# Swapping side chains on a nanobody against a PqqD family protein

The starting design is a 124-residue nanobody aimed at a PqqD family protein from Paenibacillus, possibly just one domain of it.

Target sequence: MKLISGFSLRTIADSRVVVPVGETTINFKGMITLNGSGAFLWEQLGTDKTETELVLALQDEYEIDEQTALLDVKQFVEVLSRAGFLQ

Starting nanobody: EVQLVESGGGLVQPGGSLRLSCAASGRTDNVFFMGWYRQAPGKGRELVAGINLVRDRTGYADSVKGRFTISRDNAKNTLYLQMNSLRPEDTAVYYCAFESIDLASPSNEALLYWGQGTLVTVSS

Structure prediction before any mutation:
């Protein structure tokens, strides 16, 4: 799984925010604020990743158990997939 | 914090036309989907037409293709459904729905907002 093109992750003040870039700005004018783990997972998905690779990356970055990491990854990926952010 | 108000429903004869409007207020900058759903008496709510803003794609239920057209204004605060060649089976309460992404909260969820609905009756 990998992010589509047309969006960029920025830091605005103390917030991590996904904004449209290029031709995407014609149809999508909004922006999406991410929490810290969401921004981390967004950056990981700049390259192709499996669910297992995302879970391992999240555990390496944070002190959380596998079950918590798996739930967080599944929820994040499900929302991105439904909204259309994943290839 | 999106409020949606539908209008334009009413009684129309088979073969007639109606235009539904959905006025949105509140925060809409994180909305990724805008759609019209309908619910006939005793049936589940079904998607009629929708726009995905991330993918810039429009979709229709097979039952309305070629007869219904979804659109939005340039300010993107109003969603429309043009309904032509109406049939008795199109009789339903029509709901406007917007879907937003909330990735700042720990739950990482899409939030679905509904209007109160507008009744469309197609009858001779």
């Amino acid at each position: 799984m990998k992010l589509i093109s047309g969006f960029s992750l920025r830091t605005i003040a103390d917030s991590r925010v996904v904004v449209p870039v290029g031709e995407t700005t014609i149809n999508f004018k909004g922006m999406i604020t991410l929490n810290g783990s969401g921004a981390f997972l967004w950056e990981q998905l700049g390259t192709d990743k499996t669910e297992t690779e995302l879970v391992l990356a999240l555990q390496d970055e944070y002190e959380i158990d596998e079950q918590t990491a798996l739930l967080d990854v599944k929820q994040f990926v499900e929302v991105l997939s439904r909204a259309g952010f994943l290839q | 914090e999106v409020q949606l108000v539908e209008s334009g429903g009413g009684l129309v004869q088979p073969g007639g036309s109606l235009r539904l409007s959905c006025a949105a207020s509140g925060r809409t900058d994180n909305v990724f989907f805008m759609g019209w759903y309908r619910q006939a008496p005793g049936k589940g709510r079904e998607l009629v037409a929708g726009i995905n803003l991330v993918r810039d794609r429009t979709g229709y239920a097979d039952s309305v293709k070629g007869r219904f057209t979804i659109s939005r204004d340039n300010a993107k605060n109003t969603l429309y459904l043009q309904m032509n060649s109406l049939r008795p089976e199109d009789t339903a309460v029509y709901y406007c729905a917007f879907e937003s992404i909330d990735l700042a909260s720990p739950s990482n969820e899409a939030l679905l907002y509904w209007g109160q609905g507008t009744l469309v009756t197609v009858s001779s």

Residues are numbered sequentially along each chain, with no antibody numbering scheme. The nanobody's CDR3 loop hydrogen-bonds to target Thr33 and Asn35 while resting on Ile32, Leu34, Phe76, Val79 and Phe85. CDR2 lies against target Phe7, Asn27, Phe28 and the stretch from Ala83 to Phe85, and CDR1 reaches Met31, Arg82 and Ala83.

All structures and binding outcomes here are computed predictions, with no measured affinities behind them. Each candidate is compared with the parent sequence, the best design up to that point.

## 1. What does histidine in place of Arg55 do?

In the nanobody's CDR2, Arg55 lies against target Gly84 and hydrogen-bonds to its backbone.

Result: Predicted affinity is lower. Histidine still touches Gly84, but the hydrogen bond goes, as does nanobody Val54's contact with that glycine. The shorter side chain probably lacks the reach.

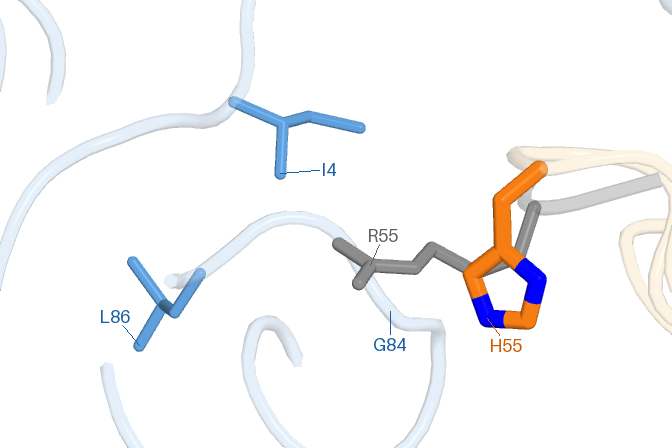
Histidine (new, orange) in place of Arg55 (old, gray), with target Ile4, Gly84 and Leu86 in blue. In every panel, a dashed line is a polar contact in that particular model; the discussion ignores those that don't recur across predictions.

## 2. How does serine in place of Val54 fare?

Val54, also in CDR2, nestles against target Phe7, Gly84 and Phe85.

Result: This candidate is expected to be a much weaker binder, and it has no reliable modelled pose. A small hydroxyl group is likely a poor partner for those aromatic rings.

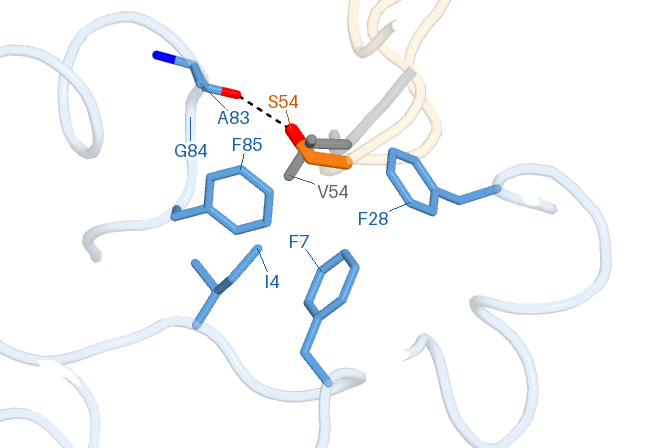
Serine in place of Val54, with target Phe7, Gly84 and Phe85.

## 3. What about isoleucine in place of Asn30?

Asn30 in CDR1 only grazes target Met31.

Result: Predicted affinity hardly moves, so the parent stays. Isoleucine is just as peripheral. Nanobody Asp29 loses its backbone bond to Met31, while Leu103 gains a hydrogen bond with target Asn35.

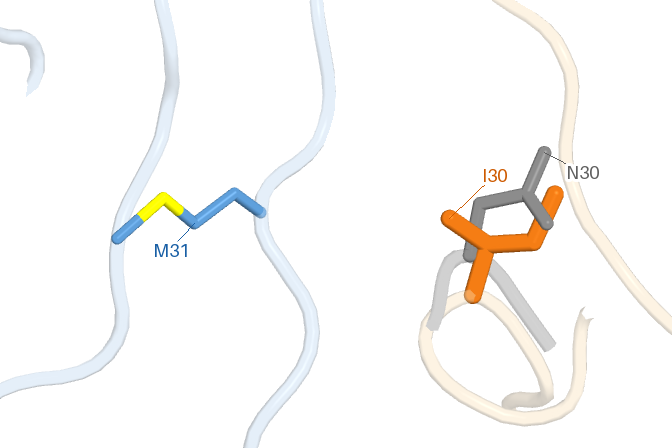
Isoleucine in place of Asn30, beside target Met31.

## 4. What follows from arginine in place of Asp29 and tyrosine in place of Asp56?

Asp29 in CDR1 pairs backbones with target Met31. Asp56 in CDR2 touches and hydrogen-bonds to target Asn27.

Result: Predicted binding is about the same, and neither swap is kept. Arginine skims target Phe28, Gly30 and Met31, tyrosine leans on Asn27, and nanobody Val54 picks up Ala83. The lost hydrogen bonds may matter little, or the changes may offset each other.

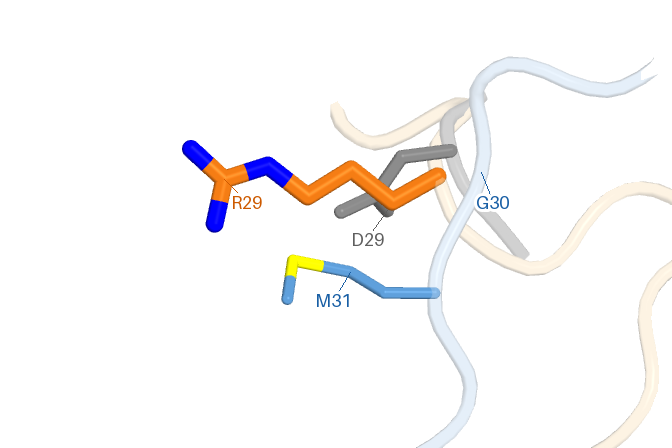
Arginine in place of Asp29, near target Gly30 and Met31.

## 5. What happens with valine in place of Ile101?

Ile101 in CDR3 sits on target Ile32, Val79 and Phe85.

Result: Predicted affinity is essentially level, leaving the parent in place. Valine keeps Ile32 and Val79 but loses Phe85, and nanobody Val54 gains target Phe28. A slightly smaller hydrophobic side chain seems adequate.

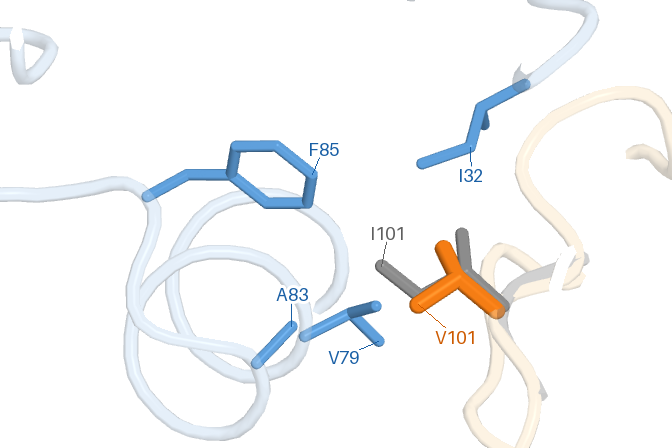
Valine in place of Ile101, with target Ile32, Val79 and Phe85.

## 6. How does glycine in place of Asp56 compare?

Asp56 in CDR2 rests on target Asn27 and hydrogen-bonds to it.

Result: The swap is predicted to strengthen binding and enters the parent sequence. Glycine scarcely meets Asn27, so contacts do not explain the gain. Its flexible backbone may let the loop settle more comfortably.

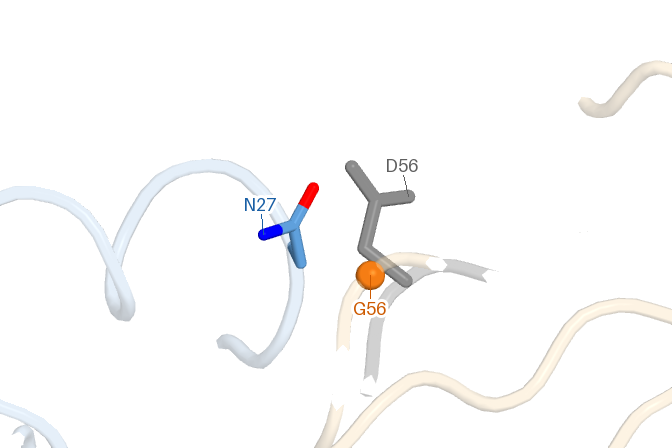
Glycine in place of Asp56, beside target Asn27.

## 7. What about isoleucine in place of Val31 and glutamine in place of Ile101?

Val31 in CDR1 brushes target Phe28, while Ile101 covers target Ile32, Val79 and Phe85.

Result: Predicted affinity is far lower, with no dependable pose. A polar amide on that hydrophobic patch is the likelier cause, though the swaps are not tested separately.

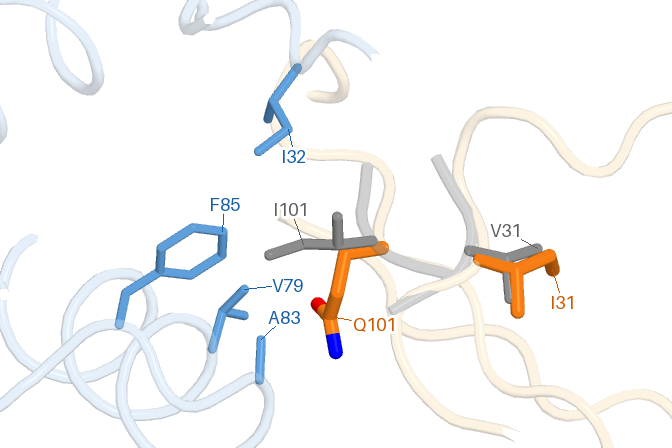
Glutamine in place of Ile101 and isoleucine in place of Val31, with target Ile32, Val79 and Phe85.

## 8. What does valine in place of Phe32 do?

Phe32 in CDR1 lies against Arg82 and Ala83 on a target helix.

Result: The candidate is expected to be a stronger binder and becomes the parent. Valine keeps only Ala83, but in CDR2, Val54 now reaches Ala83 too and Leu53 makes a backbone hydrogen bond with target Asn27. Removing the ring may let that neighbouring loop seat better.

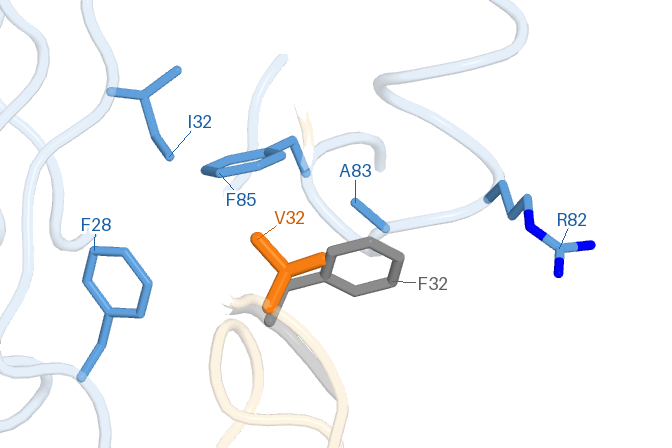
Valine in place of Phe32, with target Arg82 and Ala83.

## 9. What comes of asparagine in place of Val32 and leucine in place of Val54?

Both nanobody valines touch target Ala83, and Val54 also meets Phe7, Gly84 and Phe85.

Result: The pair is predicted to weaken binding sharply, and no trustworthy pose emerges. Asparagine may be too polar, leucine too long, or both.

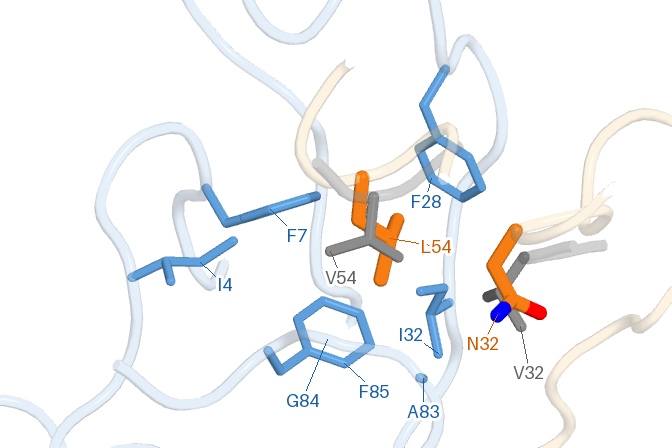
Leucine in place of Val54 and asparagine in place of Val32, with target Phe7, Ala83, Gly84 and Phe85.

## 10. How does tyrosine in place of Leu53 fare?

Leu53 in CDR2 has a backbone hydrogen bond with target Asn27.

Result: The candidate is expected to be a weaker binder. Tyrosine rests on target Phe28, but the bond to Asn27 disappears. Accommodating the ring may shift the loop.

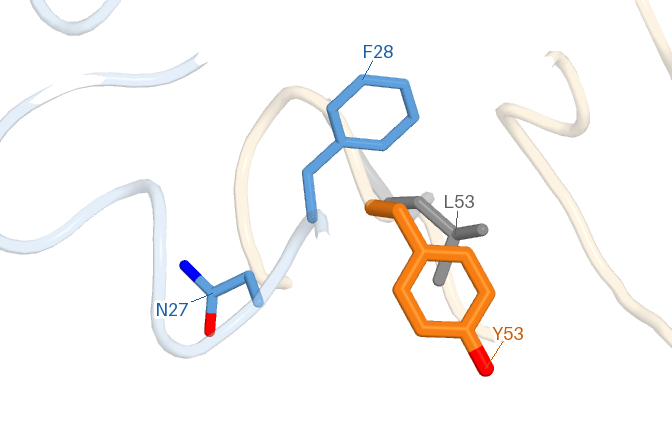
Tyrosine in place of Leu53, with target Asn27 and Phe28.

## 11. What happens with isoleucine in place of Leu103 and valine in place of Ala104?

In CDR3, Leu103 fits among target Ile32, Leu34, Phe76 and Val79 and pairs backbones with Asn35. Ala104 touches target Thr33 and pairs backbones with it.

Result: Predicted affinity falls steeply. Isoleucine retains only Leu34, valine just skims Asn35, and the backbone bonds vanish, including nanobody Ser105's to Asn35. Both new side chains branch next to the backbone, so either could crowd this close pairing.

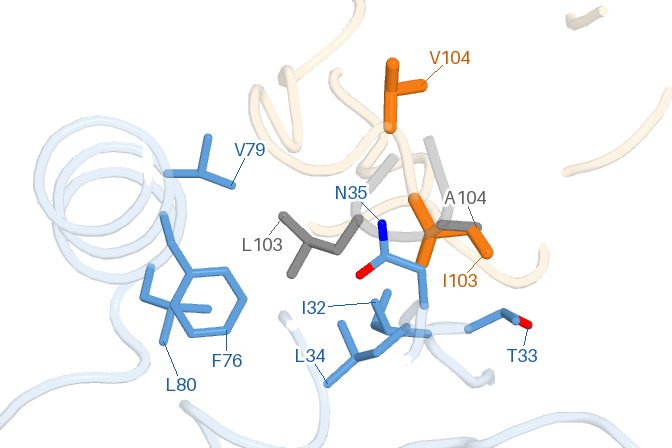
Isoleucine in place of Leu103 and valine in place of Ala104, with target Ile32 through Asn35, Phe76 and Val79.

## 12. What about phenylalanine in place of Leu53 and serine in place of Arg55?

Leu53 bonds to target Asn27. In the current parent, Arg55 touches target Ile4 and Gly84 and hydrogen-bonds to the backbones of Gly84 and Leu86.

Result: Much weaker binding is predicted. Phenylalanine trades the Asn27 bond for contact with Phe28, and serine merely brushes Asn27. Both changes resemble earlier unfavorable swaps at these positions, so both probably contribute.

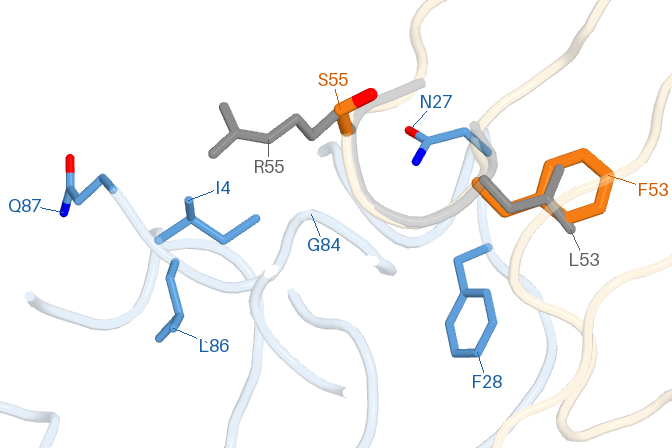
Serine in place of Arg55 and phenylalanine in place of Leu53, with target Ile4, Asn27, Phe28, Gly84 and Leu86.

## 13. What does leucine in place of Pro106 do?

Pro106 in CDR3 makes glancing contact with target Asn35 and Gln75.

Result: Predicted affinity is little changed, and the parent stands. Leucine only grazes Asn35, suggesting this position contributes little.

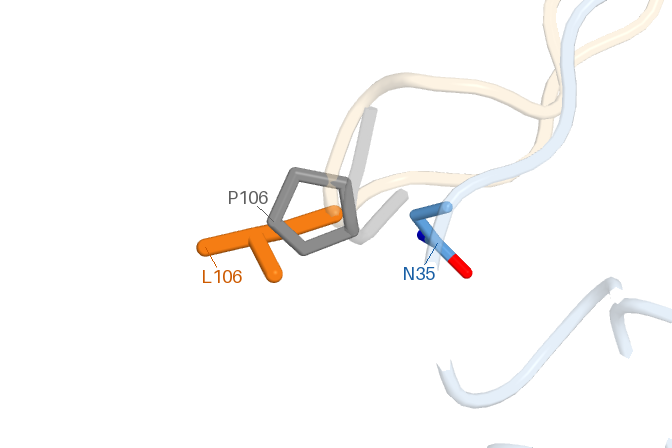
Leucine in place of Pro106, near target Asn35.

## 14. How does tyrosine in place of Ser107 compare?

Ser107 in CDR3 lightly touches target Gln75.

Result: The candidate is expected to bind about as well as the parent and is not carried forward. Tyrosine gets no better hold on Gln75, so its bulk apparently goes unused.

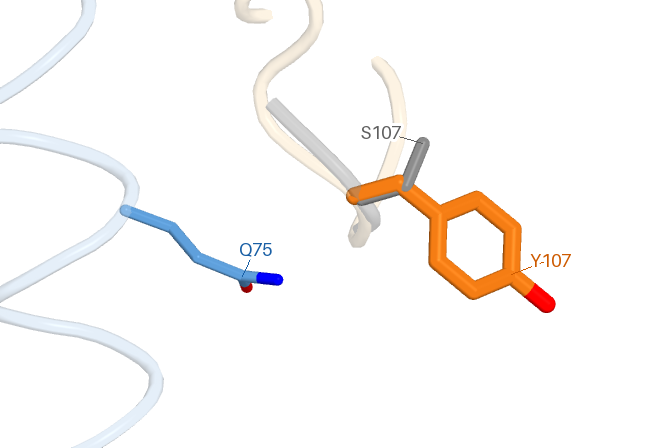
Tyrosine in place of Ser107, near target Gln75.

## 15. What follows from proline in place of Asn108 and isoleucine in place of Ala110?

Further along CDR3, Asn108 rests on target Phe76, and Ala110 just reaches Val79.

Result: Predicted affinity is higher, and both swaps join the parent. Proline covers target Gln75, Phe76 and Val79, while isoleucine covers Val79, Arg82 and Ala83. Nanobody Leu103 exchanges Val79 for Leu80, Val54 loses Ala83, and Glu99 gives up its salt bridge with Arg82. Broader hydrophobic cover of the helix probably outweighs those losses, though neither swap can be credited alone.

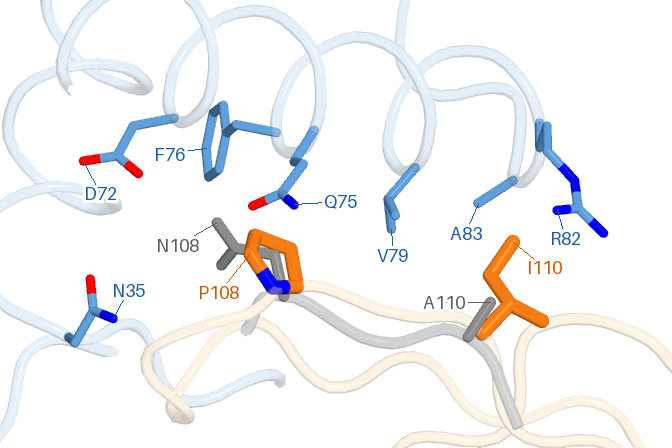
Proline in place of Asn108 and isoleucine in place of Ala110, with target Gln75, Phe76, Val79, Arg82 and Ala83.

## 16. What comes of asparagine in place of Ser105 and valine in place of Pro108?

Ser105 has a backbone hydrogen bond with target Asn35, and Pro108 lies on target Gln75, Phe76 and Val79.

Result: These swaps are predicted to weaken binding. The contacts do not show why, since both positions keep their partners and valine adds a backbone hydrogen bond with Gln75. Losing proline's rigidity is one possibility, but asparagine could also be responsible.

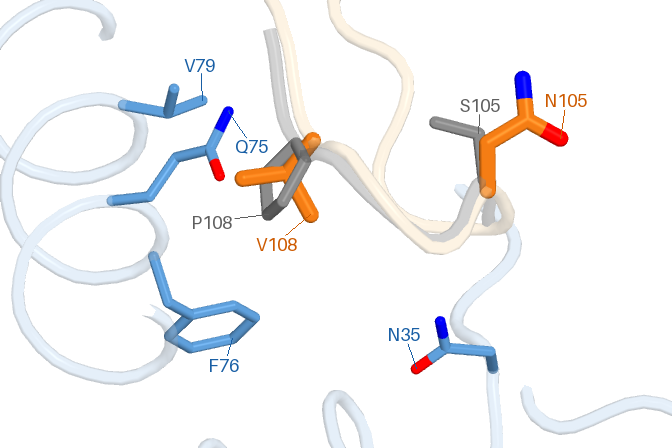
Valine in place of Pro108 and asparagine in place of Ser105, with target Asn35, Gln75, Phe76 and Val79.

## What this target wants from a binder

The best design is candidate 15, carrying Val32, Gly56, Pro108 and Ile110. It has a confidently modelled interface and is expected to be a much stronger binder than the starting nanobody.

Final nanobody: EVQLVESGGGLVQPGGSLRLSCAASGRTDNVVFMGWYRQAPGKGRELVAGINLVRGRTGYADSVKGRFTISRDNAKNTLYLQMNSLRPEDTAVYYCAFESIDLASPSPEILLYWGQGTLVTVSS

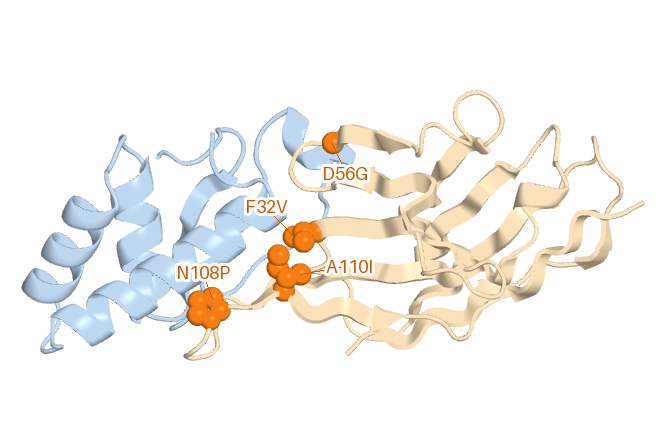
The final complex, with the target pale blue, the nanobody pale orange and side chains that differ from the start as orange spheres.

In CDR3, the predictions favor hydrophobic cover of the target's Ile32 and Leu34 and the helix face around Phe76 and Val79. That means isoleucine or valine at nanobody position 101, leucine at 103, and Pro108 together with Ile110. Leu103 and a small Ala104 preserve backbone pairing with target Asn35 and Thr33. Positions 30, 106 and 107 tolerate the swaps tried.

In CDR2, they favor Val54 against target Phe7 and Phe85, a long Arg55 donating hydrogen bonds to the target backbone, Leu53 near target Asn27, and glycine at 56. In CDR1, compact valine is preferred to phenylalanine at 32.

The predictions argue against serine at 54, aromatic rings at 53 and shorter side chains at 55. With less certainty, because the swaps came in pairs, they also discourage polar residues at 32 and 101, leucine at 54, and branching next to the backbone at 103 and 104.